# Antibody Fv substitutions at the interface with bovine ABR

The target is active breakpoint cluster region-related protein (ABR) from Bos taurus; the sequence used may represent a single domain. The modelled site is a largely helical surface bordered by loops.

Target sequence: VKISVVTKRERSKVPYIVRQCVEEVEKRGIEEVGIYRISGVATDIQALKAVFDANNKDILLMLSDMDINAIAGTLKLYFRELPEPLLTDRLYPAFMEGIALSDPAAKENCMMHLLRSLPDPNLITFLFLLEHLKRVAEKEPVNKMSLHNLATVFGPTLLRPSEVESKAHLTSAADIWSHDVMAQVQVLLYYLQHPPISF

Starting Fv: VH: EVQLVQSGGGLVKPGGSLRLSCAASGFTFSDYYMNWVRQAPGKGLEWVSYISYSGDYTYYADSVKGRFTISRDNAKNSLYLQMNSLRAEDTAVYYCAREDFWSGYYDAFDIWGQGTMVTVSS VL: DIQMTQSPSSVSASIGDRVTITCRASQSISSYLNWYQQKPGKAPKLLIYAASSLQSGVPSRFSGSGSGTYFTLTISSLQAEDFAVYFCQQYYSTPYTFGGGTKVDIK

Predicted structure:
Amino acid sequence: VKISVVTKRERSKVPYIVRQCVEEVEKRGIEEVGIYRISGVATDIQALKAVFDANNKDILLMLSDMDINAIAGTLKLYFRELPEPLLTDRLYPAFMEGIALSDPAAKENCMMHLLRSLPDPNLITFLFLLEHLKRVAEKEPVNKMSLHNLATVFGPTLLRPSEVESKAHLTSAADIWSHDVMAQVQVLLYYLQHPPISF
Amino acid sequence: EVQLVQSGGGLVKPGGSLRLSCAASGFTFSDYYMNWVRQAPGKGLEWVSYISYSGDYTYYADSVKGRFTISRDNAKNSLYLQMNSLRAEDTAVYYCAREDFWSGYYDAFDIWGQGTMVTVSS
Amino acid sequence: DIQMTQSPSSVSASIGDRVTITCRASQSISSYLNWYQQKPGKAPKLLIYAASSLQSGVPSRFSGSGSGTYFTLTISSLQAEDFAVYFCQQYYSTPYTFGGGTKVDIK
């Protein structure tokens, strides 16, 4: 389901699953070594996702008892399974062009304009996630997660080409050598290093 | 010098209409969600509506849904509330409020207009 | 809809007193709670956001705490300018709702 439909239905600006997973990671995962990099148990992730999808009778109990890496994994799964990526497939070519600009001032102007071109629910949810990831990185001495590590985890998750473009580039296990994957990481890393400010 | 200046209040009979305006200055208006909050005389605060950055997403309290329309014109730095089918219980001071998300990603009303009185009376 | 129950409805206090105001939500709202101050004839002023974060320009004698369903605003040493009405407000989901207010008055 698209993020704009979820936020309208929930009467909130950020999806409940995103808010709850982020809150739990901040509560008891901020000092977890390898948070977001280490995979949680897949069956736990699917179970928690199903409880969120079924509208939340036992969610708070499950959150309190569940392995924090499974909660982090549920958040990643949510973004990966969106029918449209958080940063949209419509803007994907523009993000790829913008991050390739060599002039720092031109790059900043372009990258900030692209954020403002997102639908409002996408922008707000992205800013919410971005601030969380910055707080995770501030604890790198303990959790061992740098800005670059977090960008590697979330970049390809949040910024993906359309299904048509994906099928045109599908290959074997060598897909990790895609030029696009490197750029996807750099887009998120750029925003983590240059967080947007309203002027 | 960040400010919201309101206009458009007044006295109106039940069933009538009124349009409130809120003019923004000193900040980039199109970066902010905007809200209307009302306060009946001697009473507490009641949230009425908000509108997203672009104006594409709007939400309303049940008490006004179908009767009030929030809108914005980002080129004119202006927020509006069109109030139709007014009732005596809509009598209140109406405030516009800026919602600050950028400073901490939390939805707080950090800048308020001065308020405008709407009286619905026979 | 999430109901916010604020207590007490009023308190009489002297300059220098410690004042505590409470706010209770009908369901968990995590930390999505703001506190506002309103003086007669004026618009509300934001004091605390996200339950405990002090807004820029607000004196450090104001503090907020709590999460879930129970929240407090504390004024550690009441000043003359603090006599006002105080409101909590949840922003967990729409409709955003306010507490009924607490009037802090001169004893």
């Amino acid at each position: 389901v698209k993020i704009s439909v979820v936020t309208k239905r929930e009467r909130s600006k950020v999806p409940y699953i995103v808010r709850q997973c982020v809150e739990e990671v901040e509560k008891r995962g901020i000092e977890e070594v390898g948070i977001y990099r280490i995979s949680g148990v897949a069956t736990d992730i699917q179970a928690l996702k199903a409880v969120f999808d079924a509208n939340n009778k036992d969610i708070l109990l499950m959150l309190s008892d569940m392995d924090i890496n499974a909660i982090a994994g549920t958040l990643k799964l949510y973004f990966r399974e969106l029918p449209e990526p958080l940063l949209t497939d419509r803007l994907y070519p523009a993000f790829m062009e913008g991050i390739a600009l060599s002039d720092p001032a031109a790059k900043e102007n372009c990258m900030m304009h692209l954020l403002r071109s997102l639908p409002d629910p996408n922008l707000i949810t992205f800013l919410f996630l971005l601030e969380h990831l910055k707080r995770v990185a501030e604890k790198e001495p303990v959790n061992k997660m740098s800005l670059h590590n977090l960008a590697t985890v979330f970049g390809p998750t949040l910024l993906r080409p359309s299904e048509v473009e994906s099928k045109a580039h599908l290959t074997s296990a060598a897909d990790i050598w895609s030029h696009d994957v490197m750029a996807q990481v750099q887009v998120l890393l750029y925003y983590l290093q240059h967080p947007p400010i309203s002027f | 010098e960040v400010q919201l200046v309101q206009s458009g209040g007044g006295l109106v009979k039940p069933g009538g209409s009124l349009r409130l305006s809120c003019a923004a200055s000193g900040f980039t208006f199109s970066d902010y969600y905007m809200n209307w909050v009302r306060q009946a005389p001697g009473k507490g605060l009641e949230w009425v509506s908000y509108i997203s950055y672009s104006g594409d997403y709007t939400y309303y309290a049940d008490s006004v849904k179908g009767r009030f329309t929030i809108s914005r014109d980002n080129a004119k730095n202006s927020l509006y509330l069109q109030m139709n089918s007014l009732r005596a219980e809509d009598t209140a001071v109406y405030y516009c409020a800026r919602e600050d998300f950028w400073s901490g990603y939390y939805d707080a009303f950090d800048i308020w207009g001065q308020g405008t009185m709407v009286t619905v009376s026979s | 809809d999430i109901q916010m129950t604020q207590s007490p409805s009023s308190v009489s206090a002297s300059i220098g007193d410690r004042v505590t105001i409470t706010c209770r939500a009908s369901q968990s709202i995590s930390s999505y709670l703001n506190w506002y101050q309103q003086k007669p004839g004026k618009a509300p002023k934001l004091l605390i956001y996200a339950a405990s974060s002090l807004q820029s320009g607000v004196p450090s004698r104001f503090s907020g705490s709590g999460s879930g369903t129970y929240f407090t605003l504390t004024i550690s040493s009441l000043q003359a300018e603090d006599f006002a009405v105080y409101f909590c407000q949840q922003y967990y989901s729409t409709p955003y709702t306010f507490g009924g207010g607490t009037k802090v008055d001169i004893k």

All structures and outcomes described here come from computation, and none has been measured experimentally. Numbering is sequential along each chain and follows no antibody scheme. Binder residues carry the prefix VH or VL; residues without one belong to ABR. Each mutant is built on, and compared with, the best design so far.

## CDR loops of VH and VL

Combining VH Y57->R, VH D107->E and VL Y32->D leaves predicted binding as poor as at the start. Neither Fv can be placed reliably on ABR, so there are no contacts to interpret, and the starting design is retained.

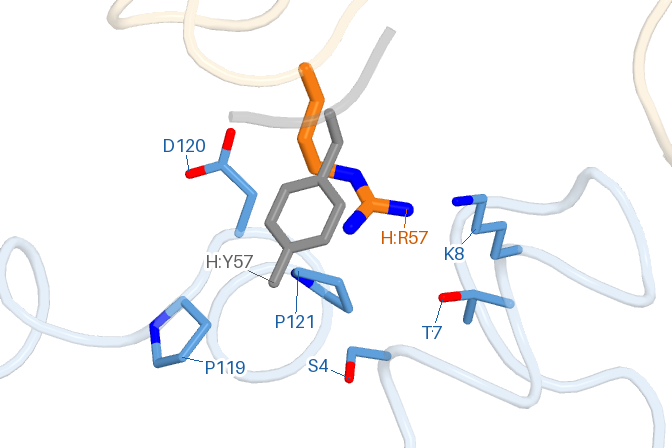
VH Y57->R is shown near S4, D120 and P121, with the old side chain gray, the new one orange and target residues blue. Dashes in these pictures mark polar contacts in a single prediction; the text follows the consensus of the predictions, so the two can differ.

The mutant with VH Y32->K, VH Y59->Q and VL Y32->I is an equally poor predicted binder. Its placement is also uncertain, and the substitutions are dropped.

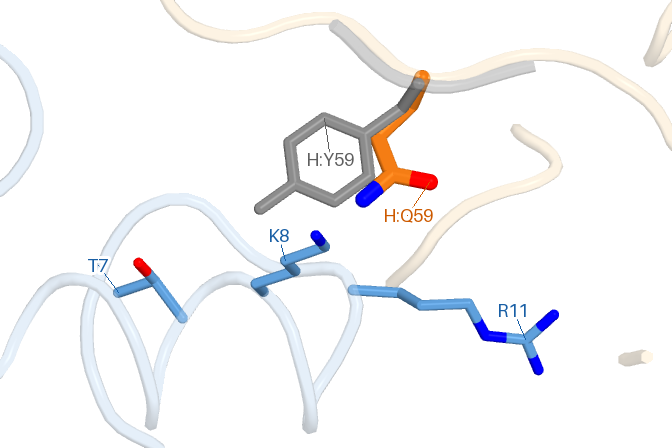
VH Y59->Q is shown with T7, K8 and R11.

## CDR-H3 and the loop around R11

Together, VH D100->L, VH F101->S and VH W102->L give a large predicted gain. The Fv now adopts a well-defined position, with VH L102 against the helical residue L127, while VH L100 and VH S101 make no persistent contact with ABR. Removing a charge and two bulky rings may let CDR-H3 settle against this hydrophobic surface, although the individual effects cannot be separated. This mutant becomes the best design so far.

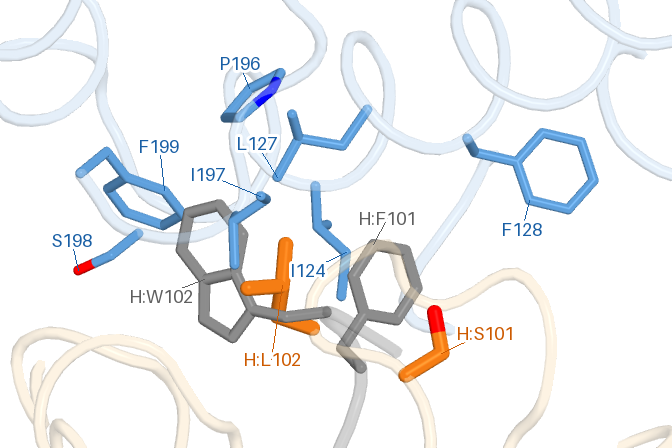
VH W102->L and VH F101->S are shown with I124, L127, F128 and P196 to F199.

Introducing VH Y59->D, VH S101->V and VH Y106->R is expected to reduce affinity. VH D59 forms a salt bridge with R11 where the tyrosine lay against K8 and R11. VH V101 reaches I124, and VH R106 exchanges a hydrogen bond to R135 for a salt bridge with E131. The Fv also shifts, gaining some contacts but separating VH Y50 from K13 and VH Y53 from L123. The new charge pairs may not repay that rearrangement, and none of the substitutions is kept.

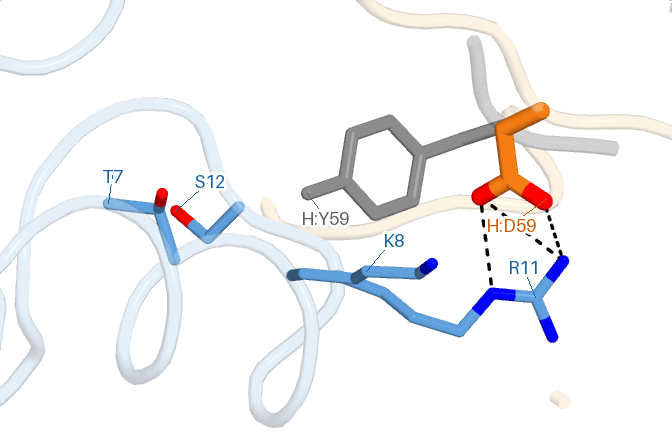
VH Y59->D is shown with T7, K8, R11 and S12.

Pairing VH Y59->D with VL Y96->W yields a poorer predicted binder. The salt bridge to R11 again replaces aromatic packing, and the VH Y60 backbone gains a hydrogen bond to R11, while VH D31 loses its bond to S198. VL W96, like the tyrosine before it, only grazes K13, so it adds bulk without evident benefit. Either substitution could be responsible, and both are discarded.

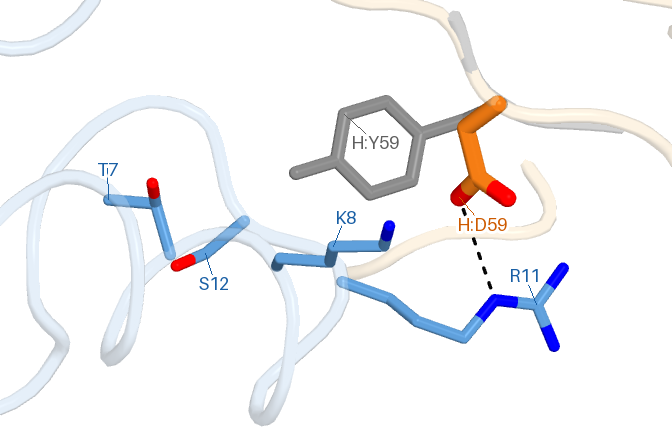
VH Y59->D appears beside K8, R11 and S12.

With VH L100->D, VH S101->I and VH S103->T, the predicted loss is large. VH S103 previously rested on L127; now the Fv has no dependable placement. Every design with aspartate at VH position 100 shares this problem, which suggests an effect on loop shape, though the two β-branched side chains could also crowd the loop. The best design so far is unchanged.

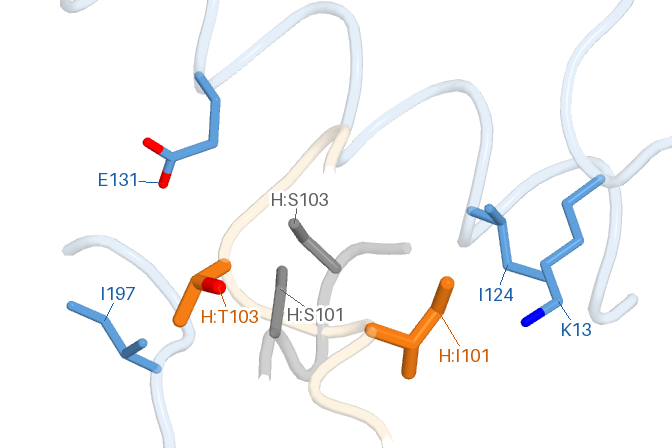
VH S103->T and VH S101->I are shown with K13, I124, E131 and I197, with the old binder superimposed on the new pose.

## CDR-H1 and CDR-H2 near D120 and the target's C-terminus

The set VH D31->S, VH S54->R, VH D56->S, VH Y59->D and VH L102->P is predicted to boost binding slightly. Where VH S54 hydrogen-bonded to D120, VH R54 forms a salt bridge and also bonds to the backbone of R116 and L118. VH S56 hydrogen-bonds to D120, which the aspartate scarcely reached. A more positive CDR-H2 plausibly suits this acidic residue.

VH S31 gives up a salt bridge to R116 and a hydrogen bond to S198, but stays against F199 and bonds to its backbone. VH P102 contacts F199 in place of L127, and VH D59 pairs with R11. All five substitutions are carried forward, though VH D59 also occurs in two poorer mutants and may contribute nothing.

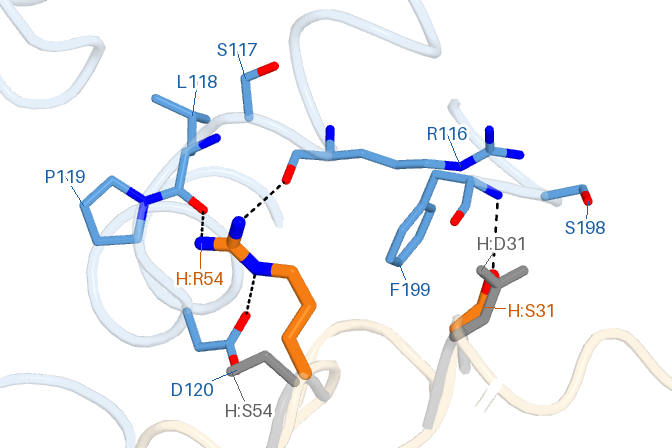
VH D31->S and VH S54->R are shown with R116, L118, D120, S198 and F199.

VH S31->N, VH S101->V and VH P102->L leave expected affinity about the same. VH N31 stays against F199 without the backbone hydrogen bond, and VH V101 gains contact with K13 and I124. VH L102 only brushes L127, I197 and S198, whereas the proline sat against F199. These changes may cancel, and the mutant is not adopted.

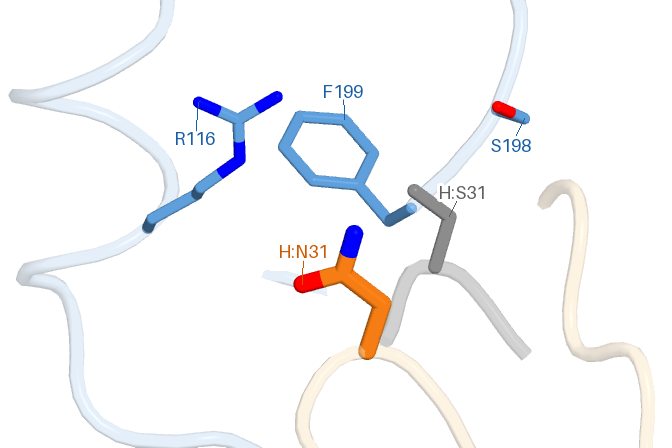
VH S31->N is shown with R116, S198 and F199.

## CDR-L3 and CDR-H3 around R11 and K13

On its own, VL T94->Y is expected to enhance affinity slightly. The threonine's hydrogen bond to the R11 backbone gives way to tyrosine packing against R11. Elsewhere, VL Y32 gains a hydrogen bond to E23, while VH Y50 and VH D107 lose packing against K13. Aromatic rings suit the long side chain and flat guanidinium group of arginine, which may explain the gain. VL Y94 joins the best design so far.

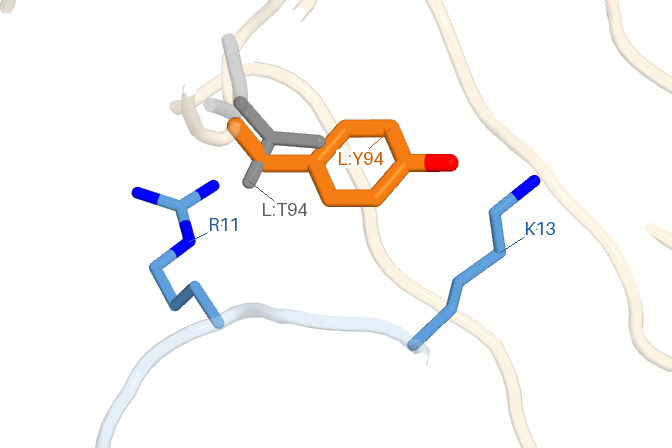
VL T94->Y is shown with R11 and K13.

VH S101->I with VL Y94->T is predicted to diminish binding. VH I101 meets E131, which the serine did not, and VL T94 trades ring packing for hydrogen bonds to R11. Hydrogen bonds disappear between VH S103 and E131, VH R54 and the R116 backbone, and VL Y32 and E23. Both the missing ring and a nonpolar group beside a carboxylate could contribute, and neither substitution is kept.

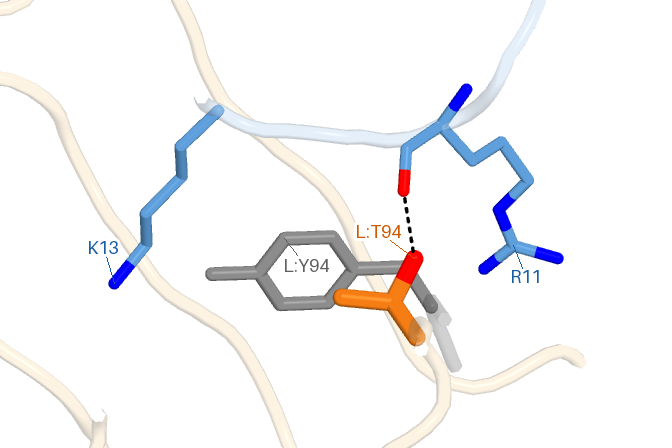
VL Y94->T is shown with R11 and K13.

For VH S101->T, VH D107->E and VL Y94->T, predicted binding is essentially unchanged. VH T101, like serine, has no lasting target contact. VH E107 lies against K13 without the former salt bridge, and VL T94 hydrogen-bonds to R11 instead of packing against it. Added contacts to K13 from VH Y50 and VL Y96 may offset the loss of the ring. The best design so far stands.

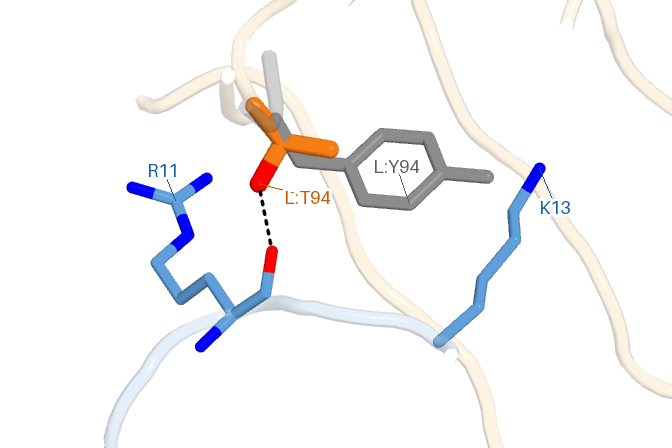
R11 and K13 are drawn beside VL Y94->T.

The combination of VH S101->V and VL Y94->T produces a predicted loss. VH V101 makes only marginal contact with E131, VL T94 again replaces packing with hydrogen bonds to R11, and VL Y32 loses its bond to E23. The valine apparently does not compensate for the tyrosine, and the mutant is set aside.

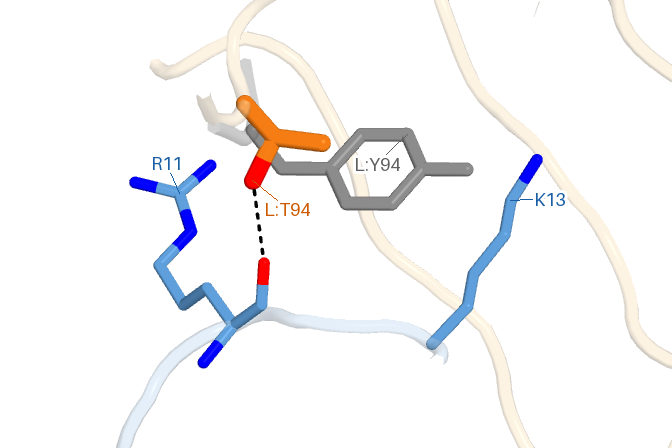
VL Y94->T appears next to R11 and K13.

VH S101->V alone makes no appreciable difference to expected affinity. Neither side chain holds a contact with ABR, and serine is retained. This points to VL Y94->T as the likely source of the preceding loss.

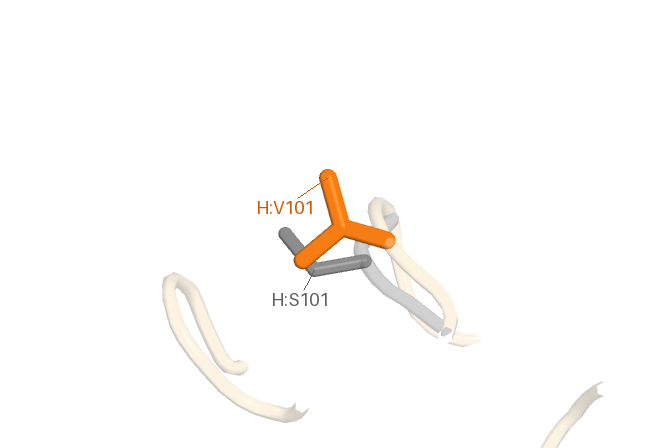
VH S101->V is shown, with no target residue near enough to draw.

## CDR-H1 and CDR-L3 beside the helices

The mutant carrying VH S31->W and VL S93->K is a slightly better predicted binder. VH W31 leaves the serine's contacts with F199 and spreads across M112, R116, L123, L127, P196 and I197, a mostly hydrophobic patch that should suit an indole ring. VL K93 lies along Y16, which the serine hardly touched. Nearby, VH S30 gains a hydrogen bond to R116, while VH T28 loses S198 and VH Y53 loses F199. Greater burial of nonpolar surface may explain the gain, but neither substitution is tested alone. Both are kept.

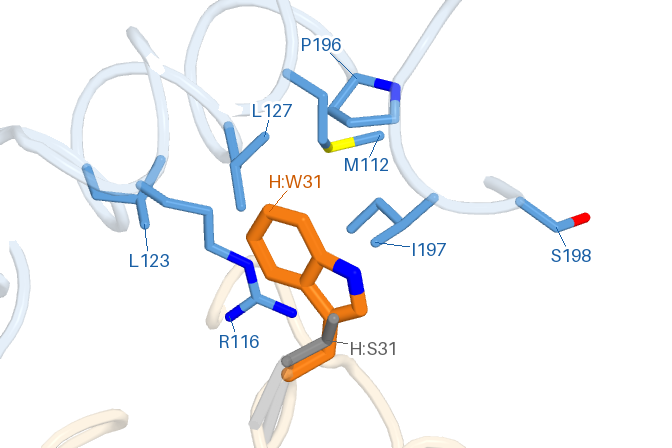
VH S31->W is shown with M112, R116, L123, L127, P196 and I197.

## The whole interface

This mutant is the best overall and a far better predicted binder than the starting Fv.

Final Fv: VH: EVQLVQSGGGLVKPGGSLRLSCAASGFTFSWYYMNWVRQAPGKGLEWVSYISYRGSYTDYADSVKGRFTISRDNAKNSLYLQMNSLRAEDTAVYYCARELSPSGYYDAFDIWGQGTMVTVSS VL: DIQMTQSPSSVSASIGDRVTITCRASQSISSYLNWYQQKPGKAPKLLIYAASSLQSGVPSRFSGSGSGTYFTLTISSLQAEDFAVYFCQQYYKYPYTFGGGTKVDIK

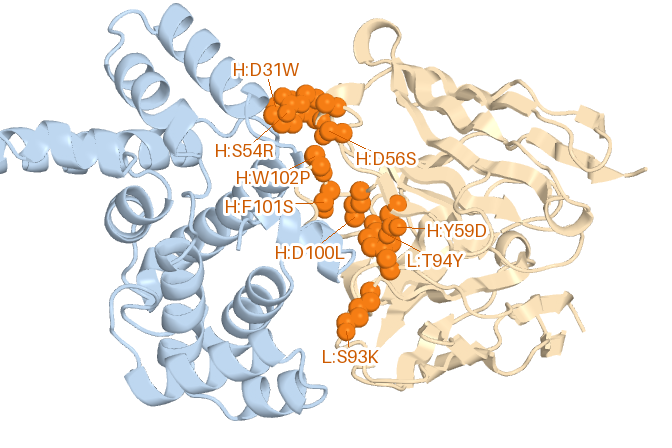
The final complex is shown with ABR pale blue, the Fv pale orange and side chains that differ from the start as orange spheres.

The predictions favor, above all, a CDR-H3 with leucine at VH position 100, a small residue at 101 and leucine or proline at 102. Beside these, VH S103 contacts L127 and E131, and VH Y105 lies among V22, F128 and H132. Smaller predicted gains accompany an aromatic ring at VL position 94 against R11 and, within combined substitutions, a large hydrophobic side chain at VH position 31, lysine at VL position 93, and arginine and serine at VH positions 54 and 56 facing D120. The modelled interface also pairs acidic VH D59 with R11 and VH E99 and VH D107 with K13, while VL Y32 covers R19, Q20 and E23.

The predictions disfavor combinations that restore aspartate at VH position 100, and usually those that return VL position 94 to threonine. Enlarging VH S101 brings no evident benefit, and a new salt bridge does not by itself ensure a predicted gain when aromatic packing is surrendered for it.